Student: The target is ribonuclease HI from Brochothrix: MISLYVDGASAGNPGNSGIGVVILHNNQQQQLNKTIGRYTNHEAEFLAAIWGLEQCKEIESSVIRLFSDSQAVISAIEKRYAKKEPYAAYLQTILTLLDTYELVFCNWIPRDKNKKADQLARAAIVKSID

The starting nanobody, numbered sequentially along its chain, is: QVQLVESGGGMVQPGGSLRLSCAASGFTIKDRWLSWVRRAPGKGPEWVSDILIMIGLTWYADSVKGRFTISRDNAKNTLYLQMNSLKPEDTALYYCARRPIGPDLDYKHWGQGTQVTVSS

This is the structural model for those sequences.
Amino acid sequence: MISLYVDGASAGNPGNSGIGVVILHNNQQQQLNKTIGRYTNHEAEFLAAIWGLEQCKEIESSVIRLFSDSQAVISAIEKRYAKKEPYAAYLQTILTLLDTYELVFCNWIPRDKNKKADQLARAAIVKSID
Amino acid sequence: QVQLVESGGGMVQPGGSLRLSCAASGFTIKDRWLSWVRRAPGKGPEWVSDILIMIGLTWYADSVKGRFTISRDNAKNTLYLQMNSLKPEDTALYYCARRPIGPDLDYKHWGQGTQVTVSS
Repeated sequence: MISLYVDGASAGNPGNSGIGVVILHNNQQQQLNKTIGRYTNHEAEFLAAIWGLEQCKEIESSVIRLFSDSQAVISAIEKRYAKKEPYAAYLQTILTLLDTYELVFCNWIPRDKNKKADQLARAAIVKSID
Repeated sequence: QVQLVESGGGMVQPGGSLRLSCAASGFTIKDRWLSWVRRAPGKGPEWVSDILIMIGLTWYADSVKGRFTISRDNAKNTLYLQMNSLKPEDTALYYCARRPIGPDLDYKHWGQGTQVTVSS
């Protein structure tokens, strides 16, 4: 079973953005981040979910738990619907990645339960020197 | 087995152009987030460009913006890097990768790469 924690952070709305992920599998932890350029807060959260799921493709598991502190991301996944671009395209990418698993759990968590992913995302903003 | 094979490198003069190819086998690129990375002589790996293929979203390092273009051909399962206005600083061994390089990442599926040499 994979447990995947994702967070996006932006220095403005839009602003310089970073994404952070924590991957737990077989008592091992990976902590990853990436600078993604200028995005809104909501876009950064969706891109964090995409990037996190992409990193998990290197891990063999039939079961994944996705954790996000973005109600926008979790609600879109639960409804399998987002009205506007770019969110509709981001959501379709997320669903395609999730559909490769036999069992998927997607849970909203409060920010204070997602501190490591948030720290990773914010650190990626600081690395972003234009 | 998963394999990425880079080609299209060579020697060019400053201001010249090259197109690099990355042929993938053992997986389909159409729904992947892929990277170009380079290693200059005596230096560590440097990220060049990313693509999220499904939606065509692309990213570039500041040092290559406006000169390099990442693209793909899903039917050929191949990633491309068009390099224009080449500079001596672009001299490096170029790799495509399935995972971005970071301090906590294991490198996977690194081939020999393809050598680009820009000489004045």

All structures and effects on binding here are computed rather than measured.

Give me a call on the binder mutation Arg99Gly: keep, cut, or indifferent?

Tutor: Keep; predicted binding improves. Arg99, in CDR3, rests against the target's Glu58, whereas glycine only grazes Gln55 and Glu58. Less contact does not explain a gain, but the loop may benefit from extra room or backbone freedom. This mutant becomes the best design so far.

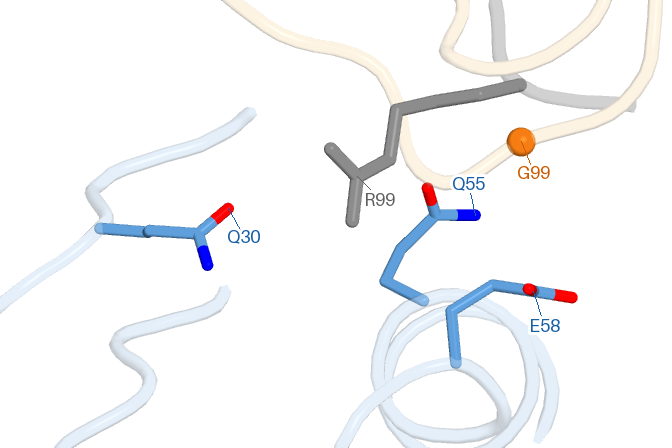
Arg99Gly, with the old side chain in gray, the new residue in orange and target residues Gln30, Gln55 and Glu58 in blue. Dashes in these pictures mark polar contacts in a single prediction; the text follows the consensus of the predictions, so the two can differ.

Student: Is Leu57Tyr expected to enhance or reduce affinity?

Tutor: It is expected to reduce it. Leu57, in CDR2, skims the target's Tyr39, Leu47 and Tyr90. Tyrosine settles against Leu47 and Tyr90 and hydrogen-bonds to the latter. These added contacts do not account for the decline, and Leu57 stays.

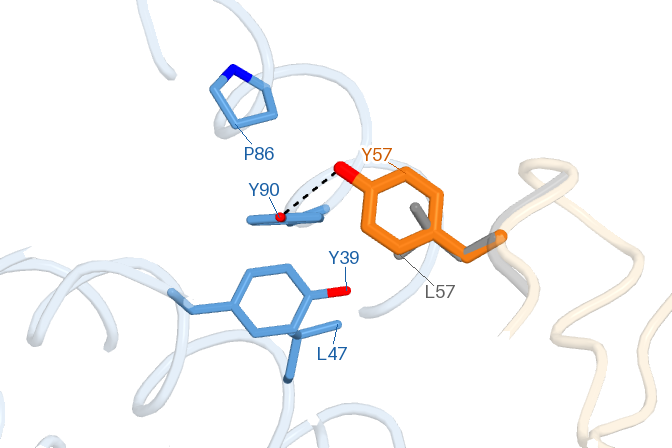
Leu57Tyr beside target residues Tyr39, Leu47, Pro86 and Tyr90.

Student: Is the Lys108Tyr mutant likely to gain or lose affinity?

Tutor: Likely to lose it. Lys108, in CDR3, forms a salt bridge with the target's Glu58. Tyrosine still touches that glutamate but has no positive charge to offer it, which probably explains the loss. The lysine is retained.

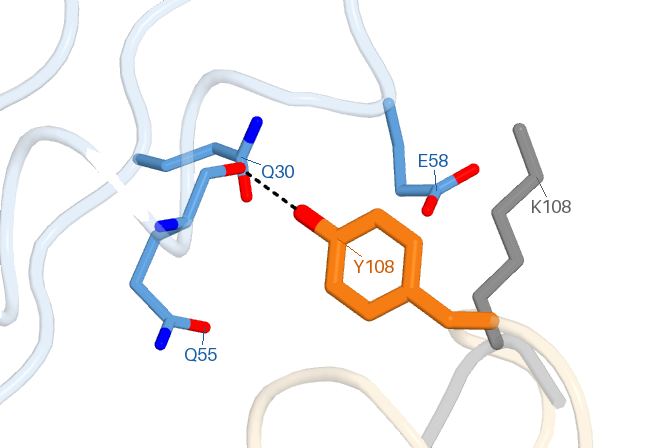
Lys108Tyr with target residues Gln30, Gln55 and Glu58.

Student: Tell me plainly whether Asp50Leu helps or harms binding.

Tutor: It harms predicted binding badly. Asp50, in CDR2, makes a salt bridge with the target's Lys34, and the leucine mutant cannot be placed reliably on the target. Leucine is similar in size but nonpolar, so it would presumably leave the lysine's charge without a partner.

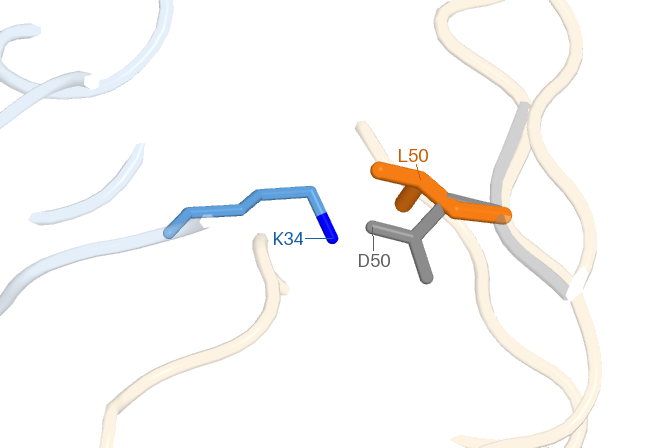
Asp50Leu laid onto the earlier design's pose, beside target Lys34.

Student: What is your call on Arg32Lys?

Tutor: Cut; modelled binding worsens sharply. Arg32, in CDR1, forms salt bridges with the target's Glu54 and Glu58 and lies against Glu54 and the like-charged Lys57. With lysine, no dependable binding arrangement emerges. The charge is unchanged, so I infer that arginine's broad guanidinium group spans the glutamates in a way that lysine's amine cannot.

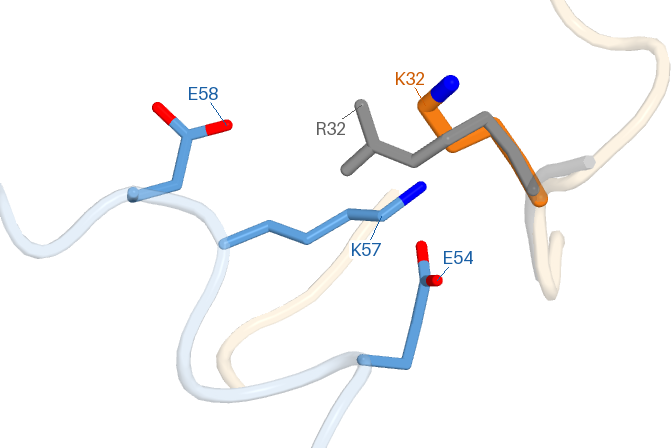
Arg32Lys with target residues Glu54, Lys57 and Glu58.

Student: Should I expect Ile55Ser to be affinity-enhancing or affinity-reducing?

Tutor: Expect it to be strongly reducing. Ile55, in CDR2, nestles against Ala89 and Tyr90 on a target helix, while serine only brushes Thr93. The binder's Leu57 picks up contact with Tyr90, but its Leu52 loses the target's Ile50. A small polar side chain seems a poor cover for this hydrophobic patch.

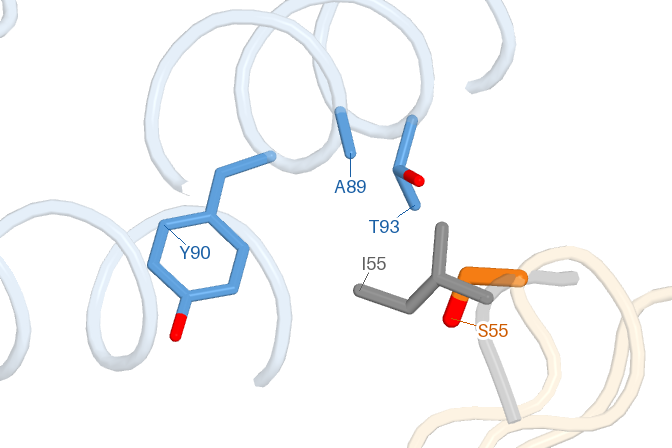
Ile55Ser near target residues Ala89, Tyr90 and Thr93.

Student: Assess whether Pro100Gln is likely to gain or lose affinity.

Tutor: Likely to gain. Pro100, in CDR3, sits against the target's Glu58. Glutamine instead lies against the target's Trp51 and hydrogen-bonds through its own backbone to Gln55. Proline lacks a backbone NH and restricts a loop's shape, so replacing it may permit this fit. Elsewhere, binder Lys108 gains a hydrogen bond to the backbone of Glu58, and binder Arg32 loses its close packing with Glu54. Gln100 joins Gly99 in the best design so far.

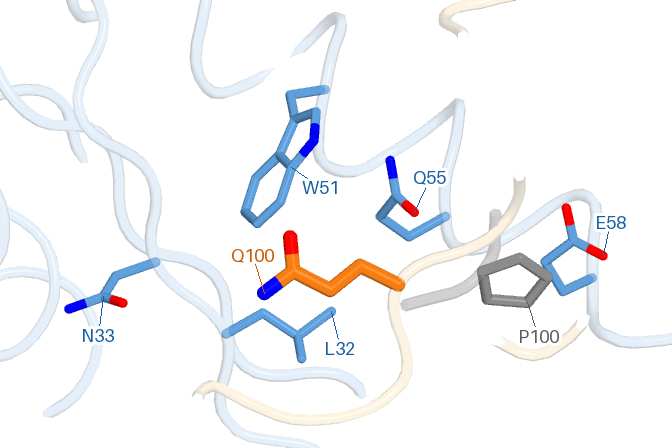
Pro100Gln among target residues Asn33, Trp51, Gln55 and Glu58.

Student: Does Trp33Arg help or harm?

Tutor: It is predicted to do great harm. Trp33, in CDR1, fits against the target's Lys34, Ile50, Trp51 and Glu54. Arginine keeps the Trp51 contact and the hydrogen bond from its backbone to Glu54, and adds one to Gln55, but gives up the other packing. Its neighbours change too: binder Arg32 loses its salt bridge to Glu54, Leu52 trades target Ile50 for Glu54, and Ile55 leaves target Tyr90, though binder Trp59 gains contact with Lys34. The broad indole ring probably seats this whole region.

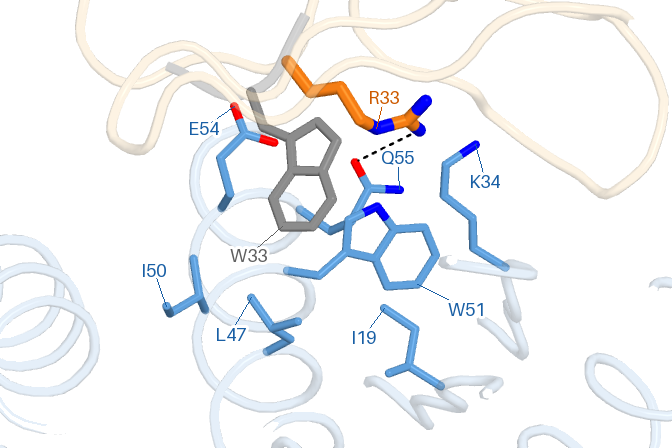
Trp33Arg with target residues Lys34, Ile50, Trp51, Glu54 and Gln55.

Student: Keep, cut, or indifferent on Gly99Tyr?

Tutor: Cut; computed binding is much worse. Where glycine hardly meets the target, tyrosine presses on its Lys57 and Glu58. Binder Lys108 swaps its hydrogen bond to the Glu58 backbone for a salt bridge, but binder Arg32 loses its bridges to both Glu54 and Glu58. The ring seems to disrupt a charge network worth more than the packing it adds.

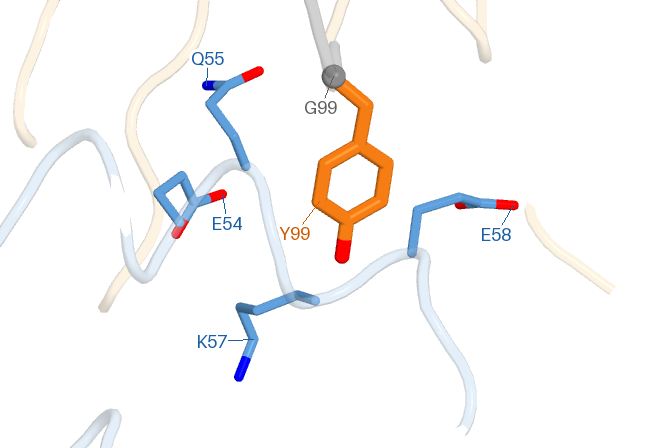
Gly99Tyr beside target residues Glu54, Gln55, Lys57 and Glu58.

Student: Is Pro103Trp expected to enhance or reduce affinity?

Tutor: Expected to reduce it. Pro103, in CDR3, has only glancing contact with the target's Gln31 and Leu32, and tryptophan has equally faint contact with Leu120 instead. The large ring apparently finds nowhere to settle, although such sparse contacts say little about the cause.

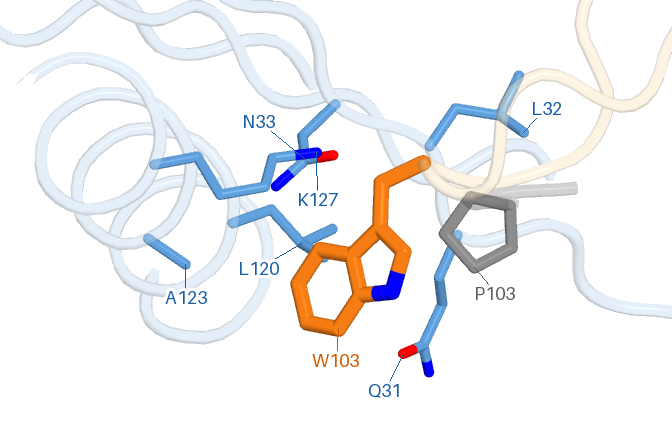
Pro103Trp with target residues Gln31, Leu32, Leu120 and Lys127.

Student: Would Asp50Phe be likely to gain or lose affinity?

Tutor: Likely to lose a great deal. The aspartate that pairs with the target's Lys34 is gone, and the mutant has no trustworthy pose to inspect. Aromatic rings can interact with lysine, but here a ring appears to be no substitute for a carboxylate.

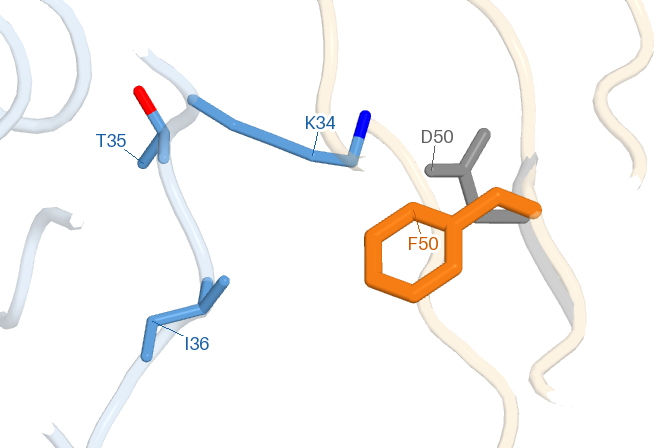
Asp50Phe laid onto the earlier design's pose, with target residues Lys34, Thr35 and Ile36.

Student: Plainly, does Leu52Asn help or harm?

Tutor: It harms modelled binding severely. Leu52, in CDR2, makes hydrophobic contact with the target's Ile50, and with asparagine the binder's placement becomes uncertain. A polar amide is costly to bury against a hydrocarbon side chain, which is a plausible cause.

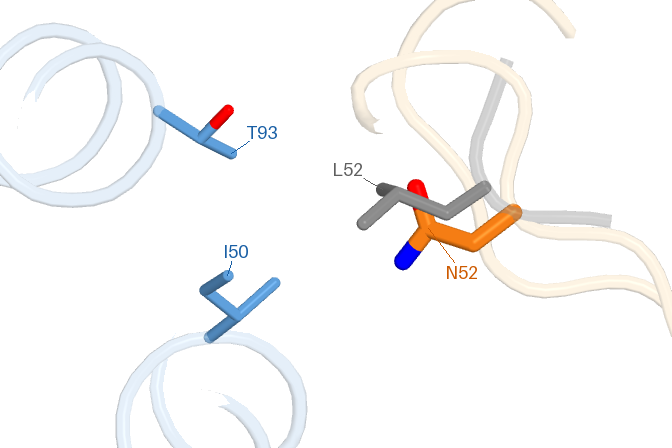
Leu52Asn near target residues Ile50 and Thr93.

Student: Give me a call on Ile55Thr.

Tutor: Cut; predicted binding worsens. Isoleucine's contacts with the target's Ala89 and Tyr90 give way to a light touch on Thr93. The penalty is smaller than it is for serine, perhaps because threonine retains a methyl group and isoleucine's branching.

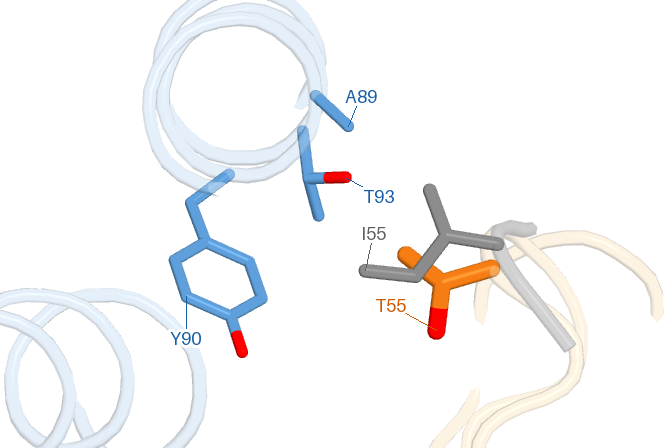
Ile55Thr with target residues Ala89, Tyr90 and Thr93.

Student: Which way is Gly99Ala expected to move affinity?

Tutor: A steep fall is expected. Glycine grazes the target's Gln55 and Glu58, and alanine is just as lightly engaged with Trp51 and Gln55. The binder's Arg32 and Arg98 gain packing with target Glu54 and Glu58 respectively, but its Lys108 and His109 lose their hydrogen bonds to Glu58. Since arginine, tyrosine and even alanine all trail glycine, the loop may need a conformation that any side chain hinders.

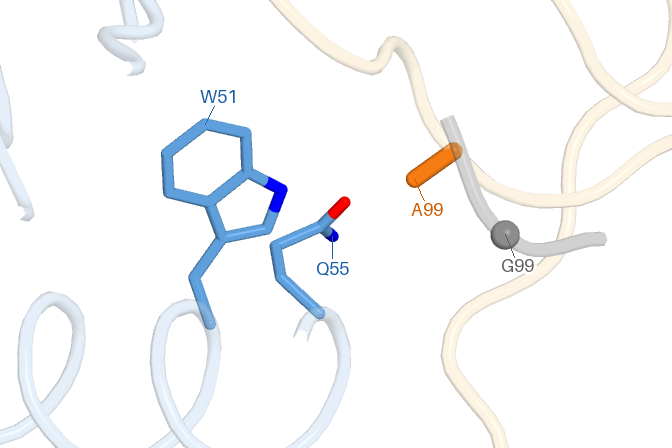
Gly99Ala, with the old binder laid onto the new pose, beside target residues Trp51 and Gln55.

Student: Assess Ile55Leu: a likely gain or loss?

Tutor: Likely neither; predicted affinity holds. Leucine preserves the contacts with the target's Ala89 and Tyr90 and reaches Thr93 too. Binder Arg32 gains packing with target Glu54, while binder Leu52 loses Ile50 and His109 loses its hydrogen bond to Glu58. Hydrophobic bulk seems to matter more here than exact shape. With no clear gain, Ile55 stays.

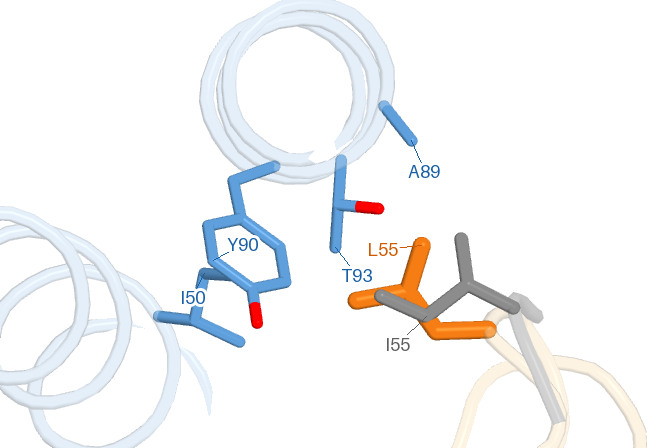
Ile55Leu among target residues Ile50, Ala89, Tyr90 and Thr93.

Student: Does Asp50Ser help or harm binding?

Tutor: It harms it greatly in the prediction. Serine is polar, but short and uncharged, so it cannot reproduce the salt bridge with the target's Lys34, and no convincing complex emerges. With leucine and phenylalanine faring similarly, the missing negative charge is the likeliest common cause.

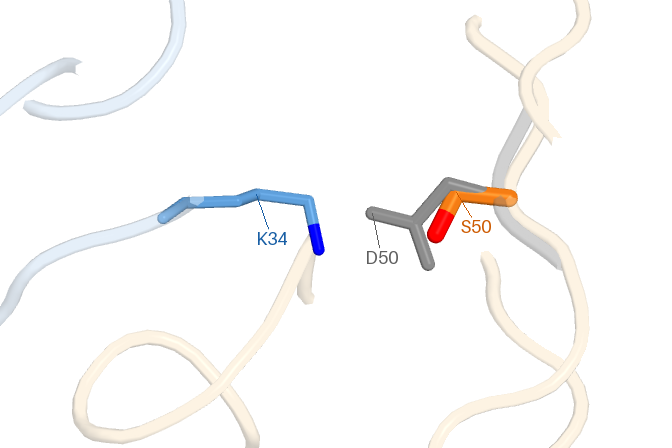
Asp50Ser laid onto the earlier design's pose, next to target Lys34.

Student: And Pro103Thr: keep, cut, or indifferent?

Tutor: Keep; predicted binding improves greatly. Proline only skims the target's Gln31 and Leu32, whereas threonine lies against Leu32 and Asn33 on that strand and hydrogen-bonds through its own backbone to target Lys127. Binder Gln100 also gains a hydrogen bond to the backbone of Asn33. The charge of binder Arg32 is no longer close to that of target Lys57, though binder His109 loses its bond to Glu58. Given the tryptophan result, removing proline is not enough; a compact side chain probably lets the loop approach the strand. Thr103 is carried forward.

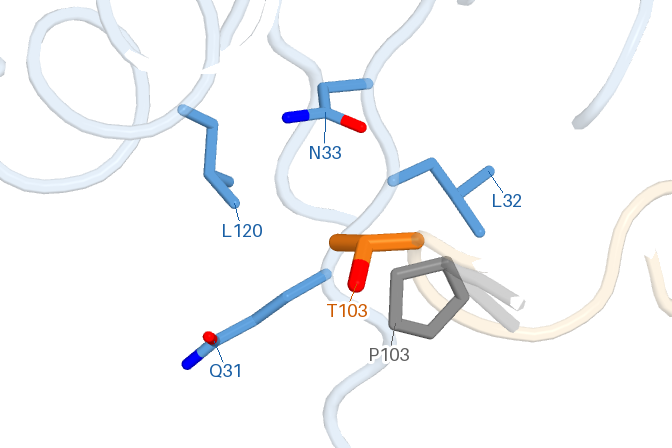
Pro103Thr with target residues Gln31, Leu32, Asn33 and Leu120.

Student: Which design is best overall?

Tutor: The one combining Arg99Gly, Pro100Gln and Pro103Thr, which is predicted to bind far better than the start and has a confidently modelled interface: QVQLVESGGGMVQPGGSLRLSCAASGFTIKDRWLSWVRRAPGKGPEWVSDILIMIGLTWYADSVKGRFTISRDNAKNTLYLQMNSLKPEDTALYYCARGQIGTDLDYKHWGQGTQVTVSS

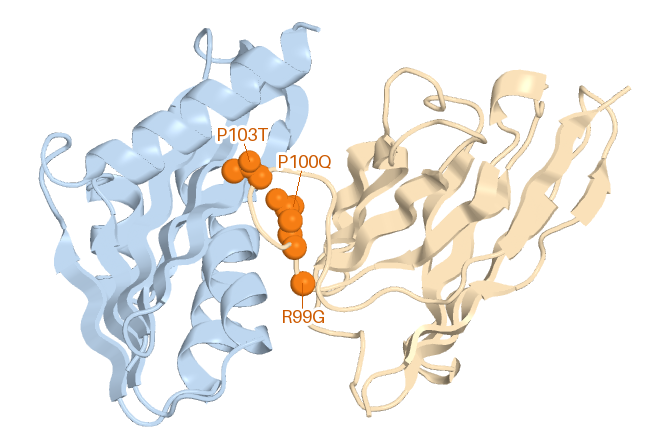
The whole final complex, with the target pale blue, the binder pale orange and the Arg99Gly, Pro100Gln and Pro103Thr sites as orange spheres.

Student: So what does this target want from a binder?

Tutor: The predictions favor a hydrophobic centre flanked by matched charges. The binder's Trp33 covers the target's Ile50 and Trp51, with Leu52 also against Ile50, and isoleucine or leucine at binder position 55 meets target Tyr90. Binder Asp50 pairs with target Lys34, while binder Arg32 bridges Glu54 and Glu58, and lysine is preferred to tyrosine at position 108. The binder's Asp31, Met54, Trp59 and Arg98 also make contacts, but no mutant tests their importance. In CDR3, the predictions favor glycine at 99, glutamine at 100 and threonine at 103, which together present the loop to the target's Trp51 and the strand around Asn33.

They disfavor removing the charge at binder position 50, putting polar residues at 52 or 55, exchanging Trp33 for arginine or Arg32 for lysine, adding a side chain at 99, and placing large aromatic rings at 57 or 103.